# Minibinder mutations against a DCC family thiol-disulfide oxidoreductase

The target was a thiol-disulfide oxidoreductase DCC family protein from Actinomycetes.

Target sequence: MTMGDVALERTLIYDADCGFCTRSAKWLARGGAVQIKPWQGIQDLEALGLTESMVEAAAYWADGGEVKAGAETAIAKALIAKGSGWQIAGRLILAPGVRHIAGQVYKLIAKNRHAMPGGTDACRLPS

Starting binder sequence: SLSDEEMAKELMKIAEEGYEEAEKFDKNPELIAEAVKTGSGEYAEALVKIIINLIVFAYYQKQ

All structures and outcomes were computed, with each variant judged by a score of its predicted interface and none by experiment.

## The C-terminal loop and helices 1 and 3

Y60D left computed binding level with the starting design, which remained the reference. In the binder's C-terminal loop, Tyr60 had lain against target Phe20, Ile109, Arg113 and Met116 and hydrogen-bonded to the backbone of Met116 and Gly119. Asp60 made only glancing contacts, suggesting that the ring was dispensable in this setting.

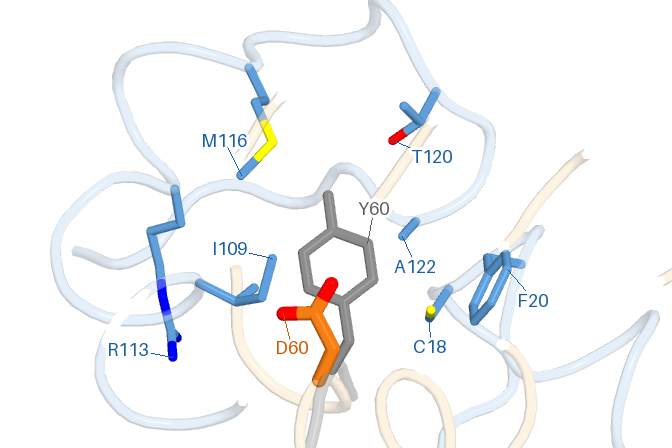
Y60D near target Phe20, Ile109, Arg113 and Met116, with the old side chain gray, the new one orange and target residues blue. Dashes in these pictures mark polar contacts in a single prediction; only those that persist from model to model count as bonds in the text.

Y19N, in helix 1, made no appreciable difference to the score and was not kept. Binder Tyr19 had covered target Phe20, Arg23 and Ser24, with hydrogen bonds to Ser24 and the Phe20 backbone. The shorter Asn19 only grazed Arg23 and Ser24, so those bonds apparently added little.

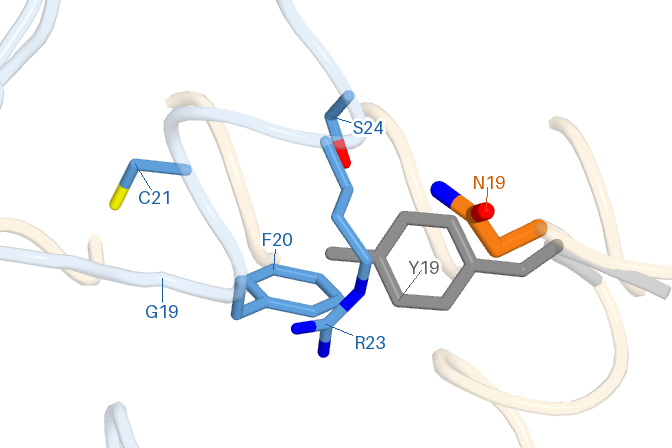
Y19N beside target Phe20, Arg23 and Ser24.

L2P/I50R was superior by the score and became the reference. Binder position 2 had no lasting target contact in either form. In helix 3, Arg50 kept the contact of Ile50 with target Trp86 and also reached Trp27. Arginine can lie favorably against aromatic rings, but its effect was not separated from that of the proline.

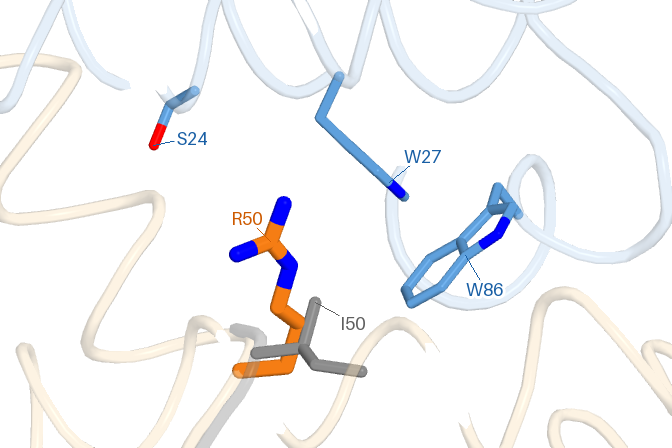
I50R with target Ser24, Trp27 and Trp86.

With A8D/Y19R, computed binding went down sharply, and the pair was discarded. Binder Ala8 had sat against target Leu108 and Asn112, and Tyr19 against target Phe20 and Arg23. The variant could not be placed reliably on the target. Putting a charge in the alanine's close-fitting site was a plausible cause, although Arg19 may have contributed.

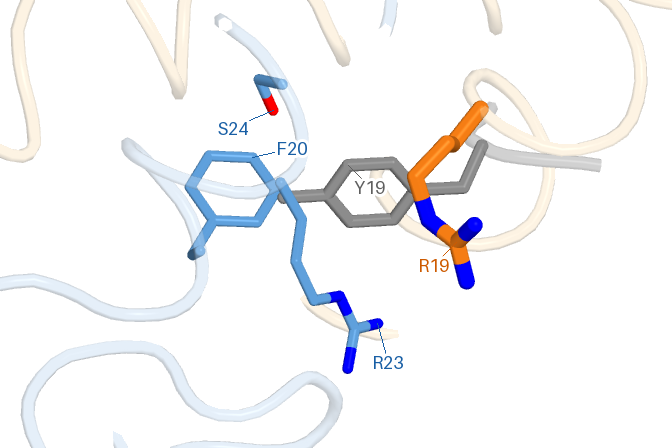
Y19R with target Phe20, Arg23 and Ser24.

D4Y/F57N was far inferior by the score and was also dropped. Binder Asp4 had touched target Leu108, while Phe57 had filled a largely nonpolar pocket that included target Leu12, Phe20, Ala25, Leu28 and Ile75. No dependable binding arrangement emerged for the variant. A small polar amide probably could not replace the buried ring, though neither mutation was tested alone.

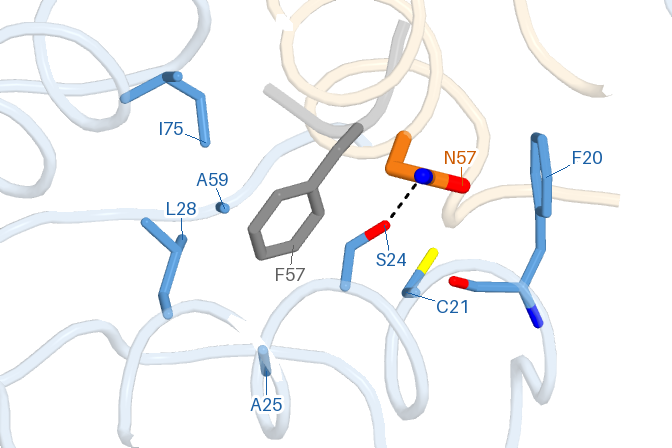
F57N among target Phe20, Ala25, Leu28 and Ile75.

Y59M lowered computed binding, so the tyrosine stayed. Binder Tyr59 had rested on target Ala71 and Tyr106 and hydrogen-bonded to Glu72. Met59 kept both packing partners and added target Ala102 and a backbone hydrogen bond to Tyr106, but lost the Glu72 bond. The site seemed to prefer an aromatic ring carrying a hydroxyl.

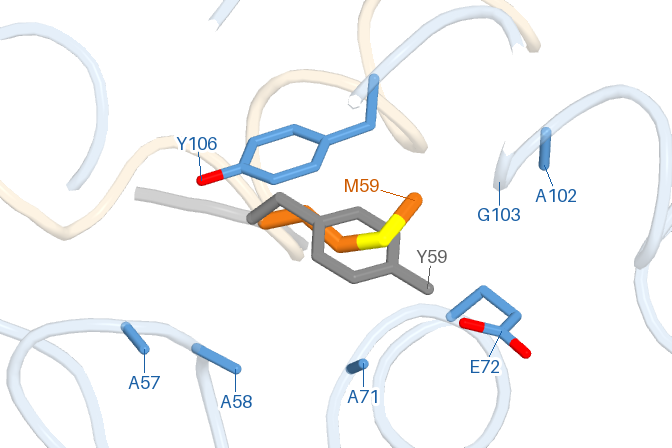
Y59M near target Ala71, Glu72, Ala102 and Tyr106.

## Around target Trp27 and Trp86

Computed binding went up with Y43E/R50I/N53F, which became the reference. Binder position 43 made no steady target contact, and restoring Ile50 gave up that position's reach to target Trp27. Whereas binder Asn53 had only brushed target Phe20 and Ser24, Phe53 packed against both and against Trp27. A ring bridging two target aromatics was the likeliest source of the gain, though it was not isolated. Binder Asp26 also gained a salt bridge to target Lys82.

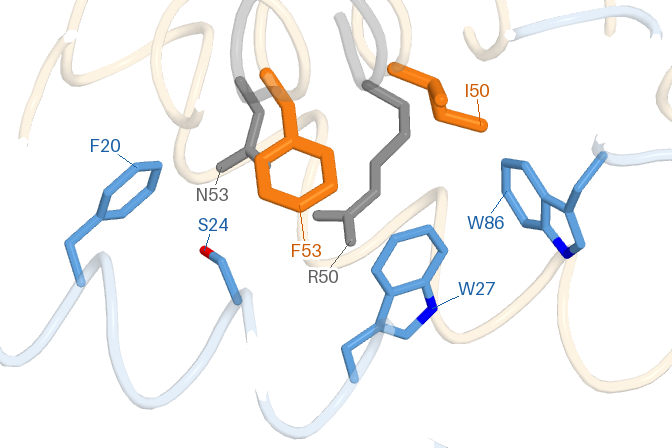
N53F and R50I with target Phe20, Ser24, Trp27 and Trp86.

M7F/A22M/D26E proved inferior by the score and was set aside. All three enlarged helix 1 residues kept their target partners: Leu108 for Phe7, Trp27 and Trp86 for Met22, and Lys82 and Trp86 for Glu26, which added a hydrogen bond to Trp27. However, binder Tyr19 lost target Trp27, and binder Ile51 lost target Ile93. The extra bulk may have disturbed the surrounding fit.

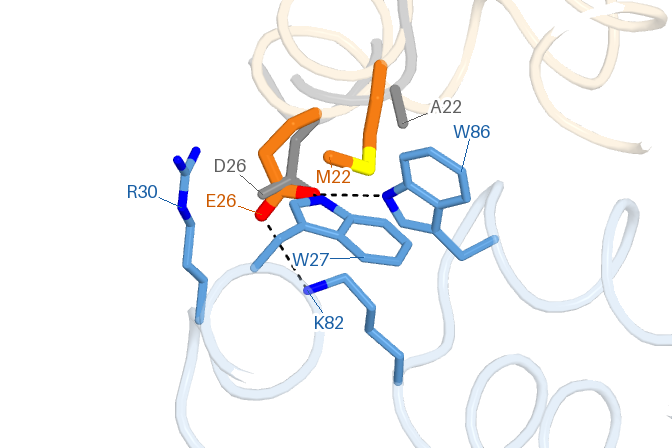
D26E and A22M with target Trp27, Arg30, Lys82 and Trp86.

## Helix 3 and the adjoining loop

A22V/I55Y/K62R scored about the same as the reference and was not adopted. Binder Val22 met the same target tryptophans as Ala22. Binder Tyr55 extended beyond the isoleucine's partners, target Ala102 and Val105, and hydrogen-bonded to the backbone of Ile93 and Val98. At binder position 62, the salt bridge moved from target Glu56 to Asp17. The broader contact brought no net benefit, possibly because gains and losses cancelled.

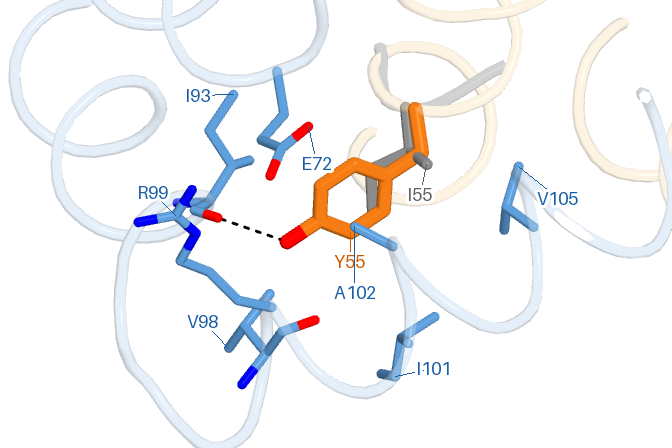
I55Y among target Ile93, Val98, Ala102 and Val105.

L47A/Q61A sent computed binding steeply down, leaving the reference in place. Binder Gln61 had hydrogen-bonded to the backbone of target Asp15 and fitted against Cys21 and the stretch from Glu56 to Ala59. Ala61 retained only faint contact there. Binder Leu47 had just reached target Leu92, and Ala47 had no steady partner. The loss at position 61 was more visible, but either truncation could have been responsible.

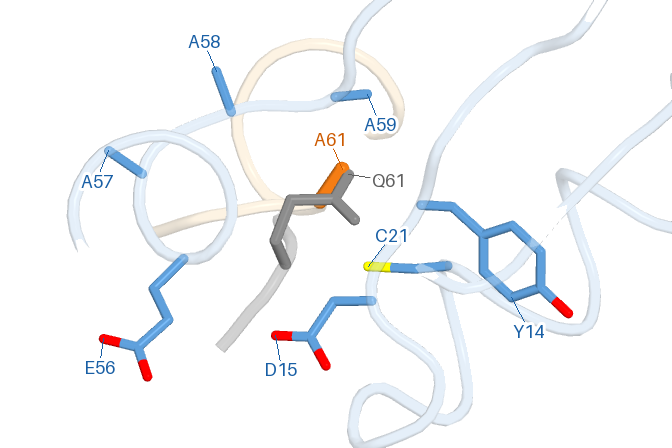
Q61A near target Asp15, Cys21, Glu56 and Ala59.

Y60D, tried again on the current reference, was superior by the score and was carried forward. Binder Tyr60 had lain on target Phe20, Ile109 and Met116. Asp60 instead met target Asp15, Cys18, Glu56 and Ala57, with backbone hydrogen bonds to Ala57 and Arg113, while binder Gln61 moved onto target Phe20. The loop had apparently rearranged in a way that outweighed the like charge of target Asp15. Because the same mutation had been neutral earlier, its value evidently depended on the rest of the binder.

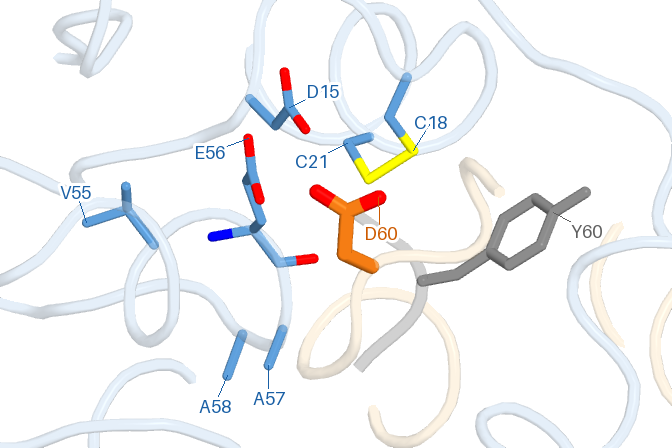
Y60D with target Asp15, Cys18, Glu56 and Ala57.

F53D/K62A was rejected as far inferior by the score. Binder Asp53 only skimmed target Phe20, Arg23 and Ser24, giving up the ring's packing on Phe20, Ser24 and Trp27. Binder Ala62 contacted target Glu56 in place of the lysine's partners, Asp17, Cys18 and Arg113. A carboxylate probably suited the aromatic patch poorly, although the loop mutation may have shared the cost.

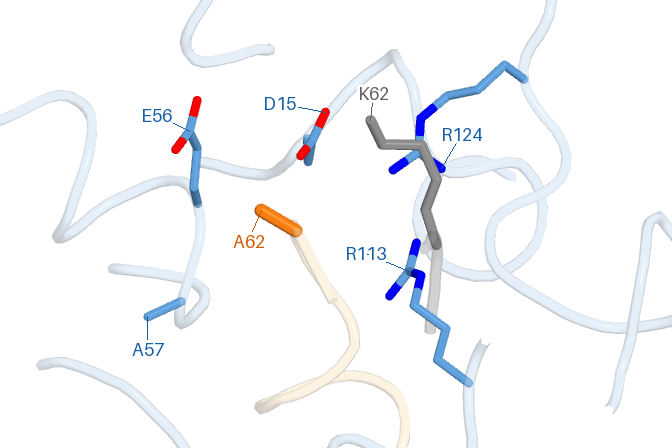
K62A near target Asp15, Glu56 and Arg113, with the old binder superimposed on the new pose.

Computed binding held steady with E42K/D60L, and the reference was retained. Binder position 42 had no regular target partner with either charge. Leu60 gave up the backbone hydrogen bonds of Asp60 and settled against target Cys18, Phe20 and Met116. The similar result with such different side chains suggested that a negative charge was not essential there.

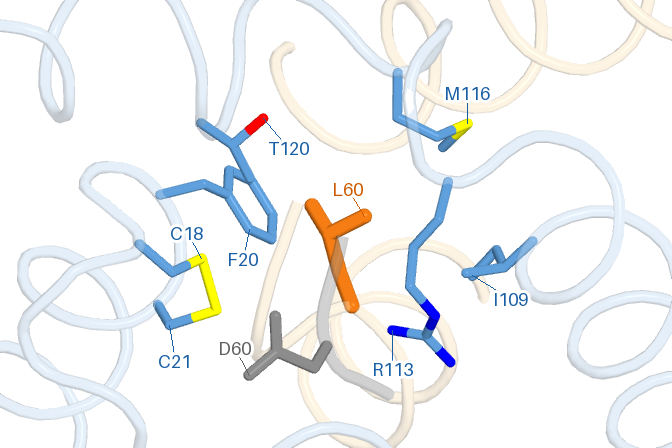
D60L near target Cys18, Phe20 and Met116.

## The helical face from target Phe20 to Leu92

E5K/E23V/I32V brought computed binding down and was not kept. Binder Lys5 lost the glutamate's hydrogen bond to target His114, and Val23 lost the salt bridge to target Arg30. In helix 2, Val32 scarcely reached target Gly85, Trp86 and Ile88, against which Ile32 had packed. Each mutation weakened a contact, so the decline could not be assigned to one.

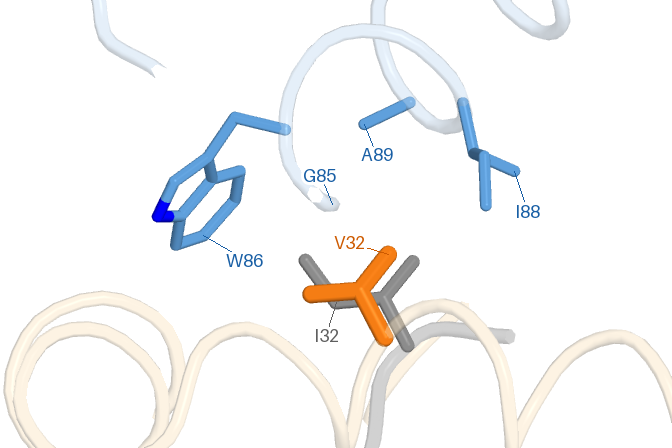
I32V with target Gly85, Trp86, Ile88 and Ala89.

By the score, L47Y was far inferior, and Leu47 stayed. The leucine had only marginal contact with target Leu92, and Tyr47 had none that persisted, so direct contacts did not explain the size of the drop. Binder Ile32 also lost target Ile88. Leu47 may have helped hold the binder's helices in position, which would also fit the result of L47A/Q61A.

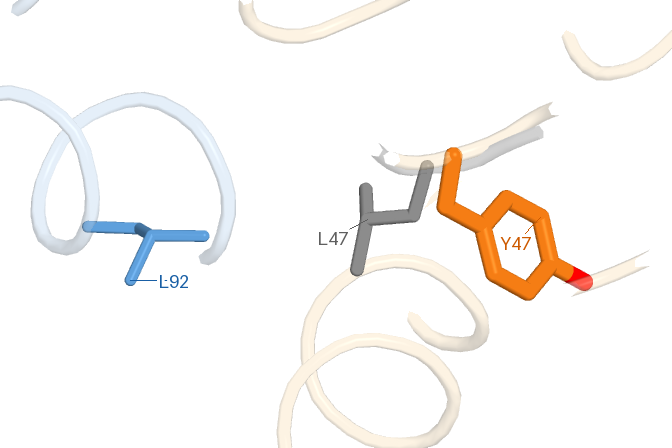
L47Y with target Leu92.

E16Y left the score essentially unchanged and was not carried forward. Binder Glu16 had touched target Phe20 and formed a salt bridge with Arg23, whereas Tyr16 kept only the Phe20 contact. Either the ion pair contributed little, as is common near solvent, or the ring made up for it.

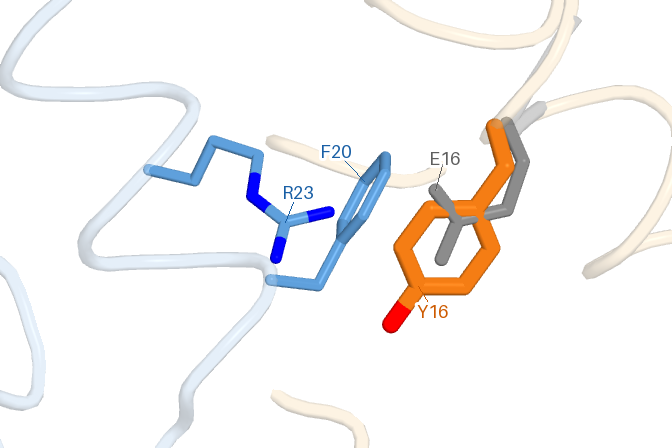
E16Y beside target Phe20 and Arg23.

Computed binding went down with A22G/I32L, and the reference stood. Binder Gly22 lacked the methyl group that Ala22 had placed against target Trp27 and Trp86. Binder Leu32 kept target Trp86 but lost Gly85 and Ile88. Looser packing at either site, or the tendency of glycine to destabilize a helix, could have accounted for the loss.

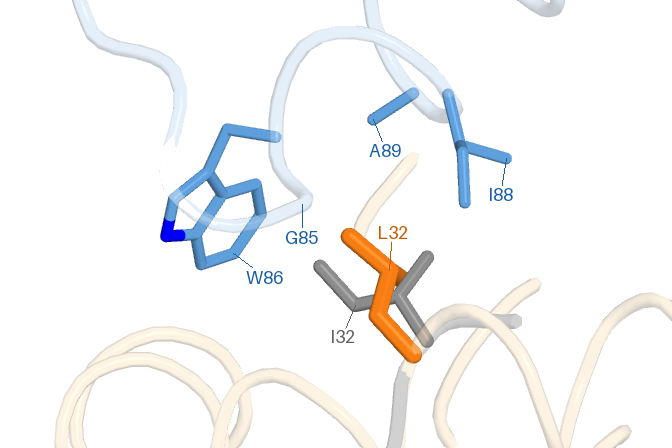
I32L with target Gly85, Trp86, Ile88 and Ala89.

## The interface as a whole

The best design carried L2P/Y43E/N53F/Y60D, with position 50 back at isoleucine. It was far superior to the start by the score, and its interface was predicted with confidence.

Final binder sequence: SPSDEEMAKELMKIAEEGYEEAEKFDKNPELIAEAVKTGSGEEAEALVKIIIFLIVFAYDQKQ

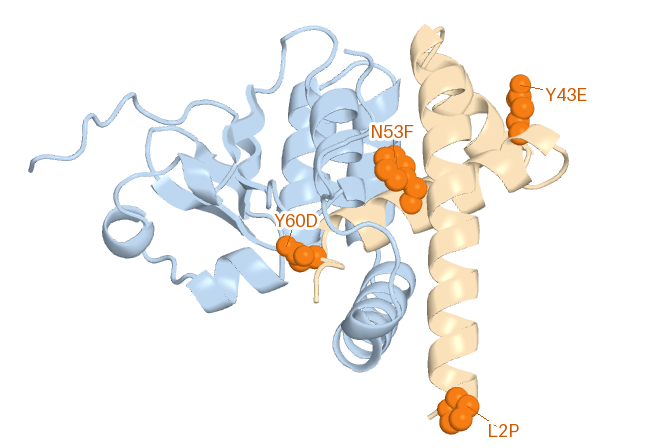
The final complex, with the target pale blue, the binder pale orange and side chains that differ from the start as orange spheres.

The predictions favored an aromatic center on the binder: Phe57 in the pocket formed by target Leu12, Leu28 and Ile75, Phe53 across target Phe20 and Trp27, and Tyr59 bonded to target Glu72. Around target Trp86, they favored a small Ala22 and a branched Ile32 on the binder, along with Leu47, which probably gave structural support. Binder Glu23 and Asp26 supplied acidic partners for target Arg30 and Lys82. Among these preferences, only Tyr59 and Leu47 were tested by single mutations.

Binder position 60 depended on context, with aspartate preferred to tyrosine only in the later background and leucine doing about as well there. Positions 16 and 19 each tolerated a substitution that removed polar contacts.

The changes to avoid, judging mostly from combined mutations, were polar or charged residues at binder positions 8, 53 and 57, glycine or methionine at 22, reshaping Ile32, shortening Gln61, and replacing Leu47 or Tyr59. Extra bulk or additional contacts did not reliably raise predicted binding.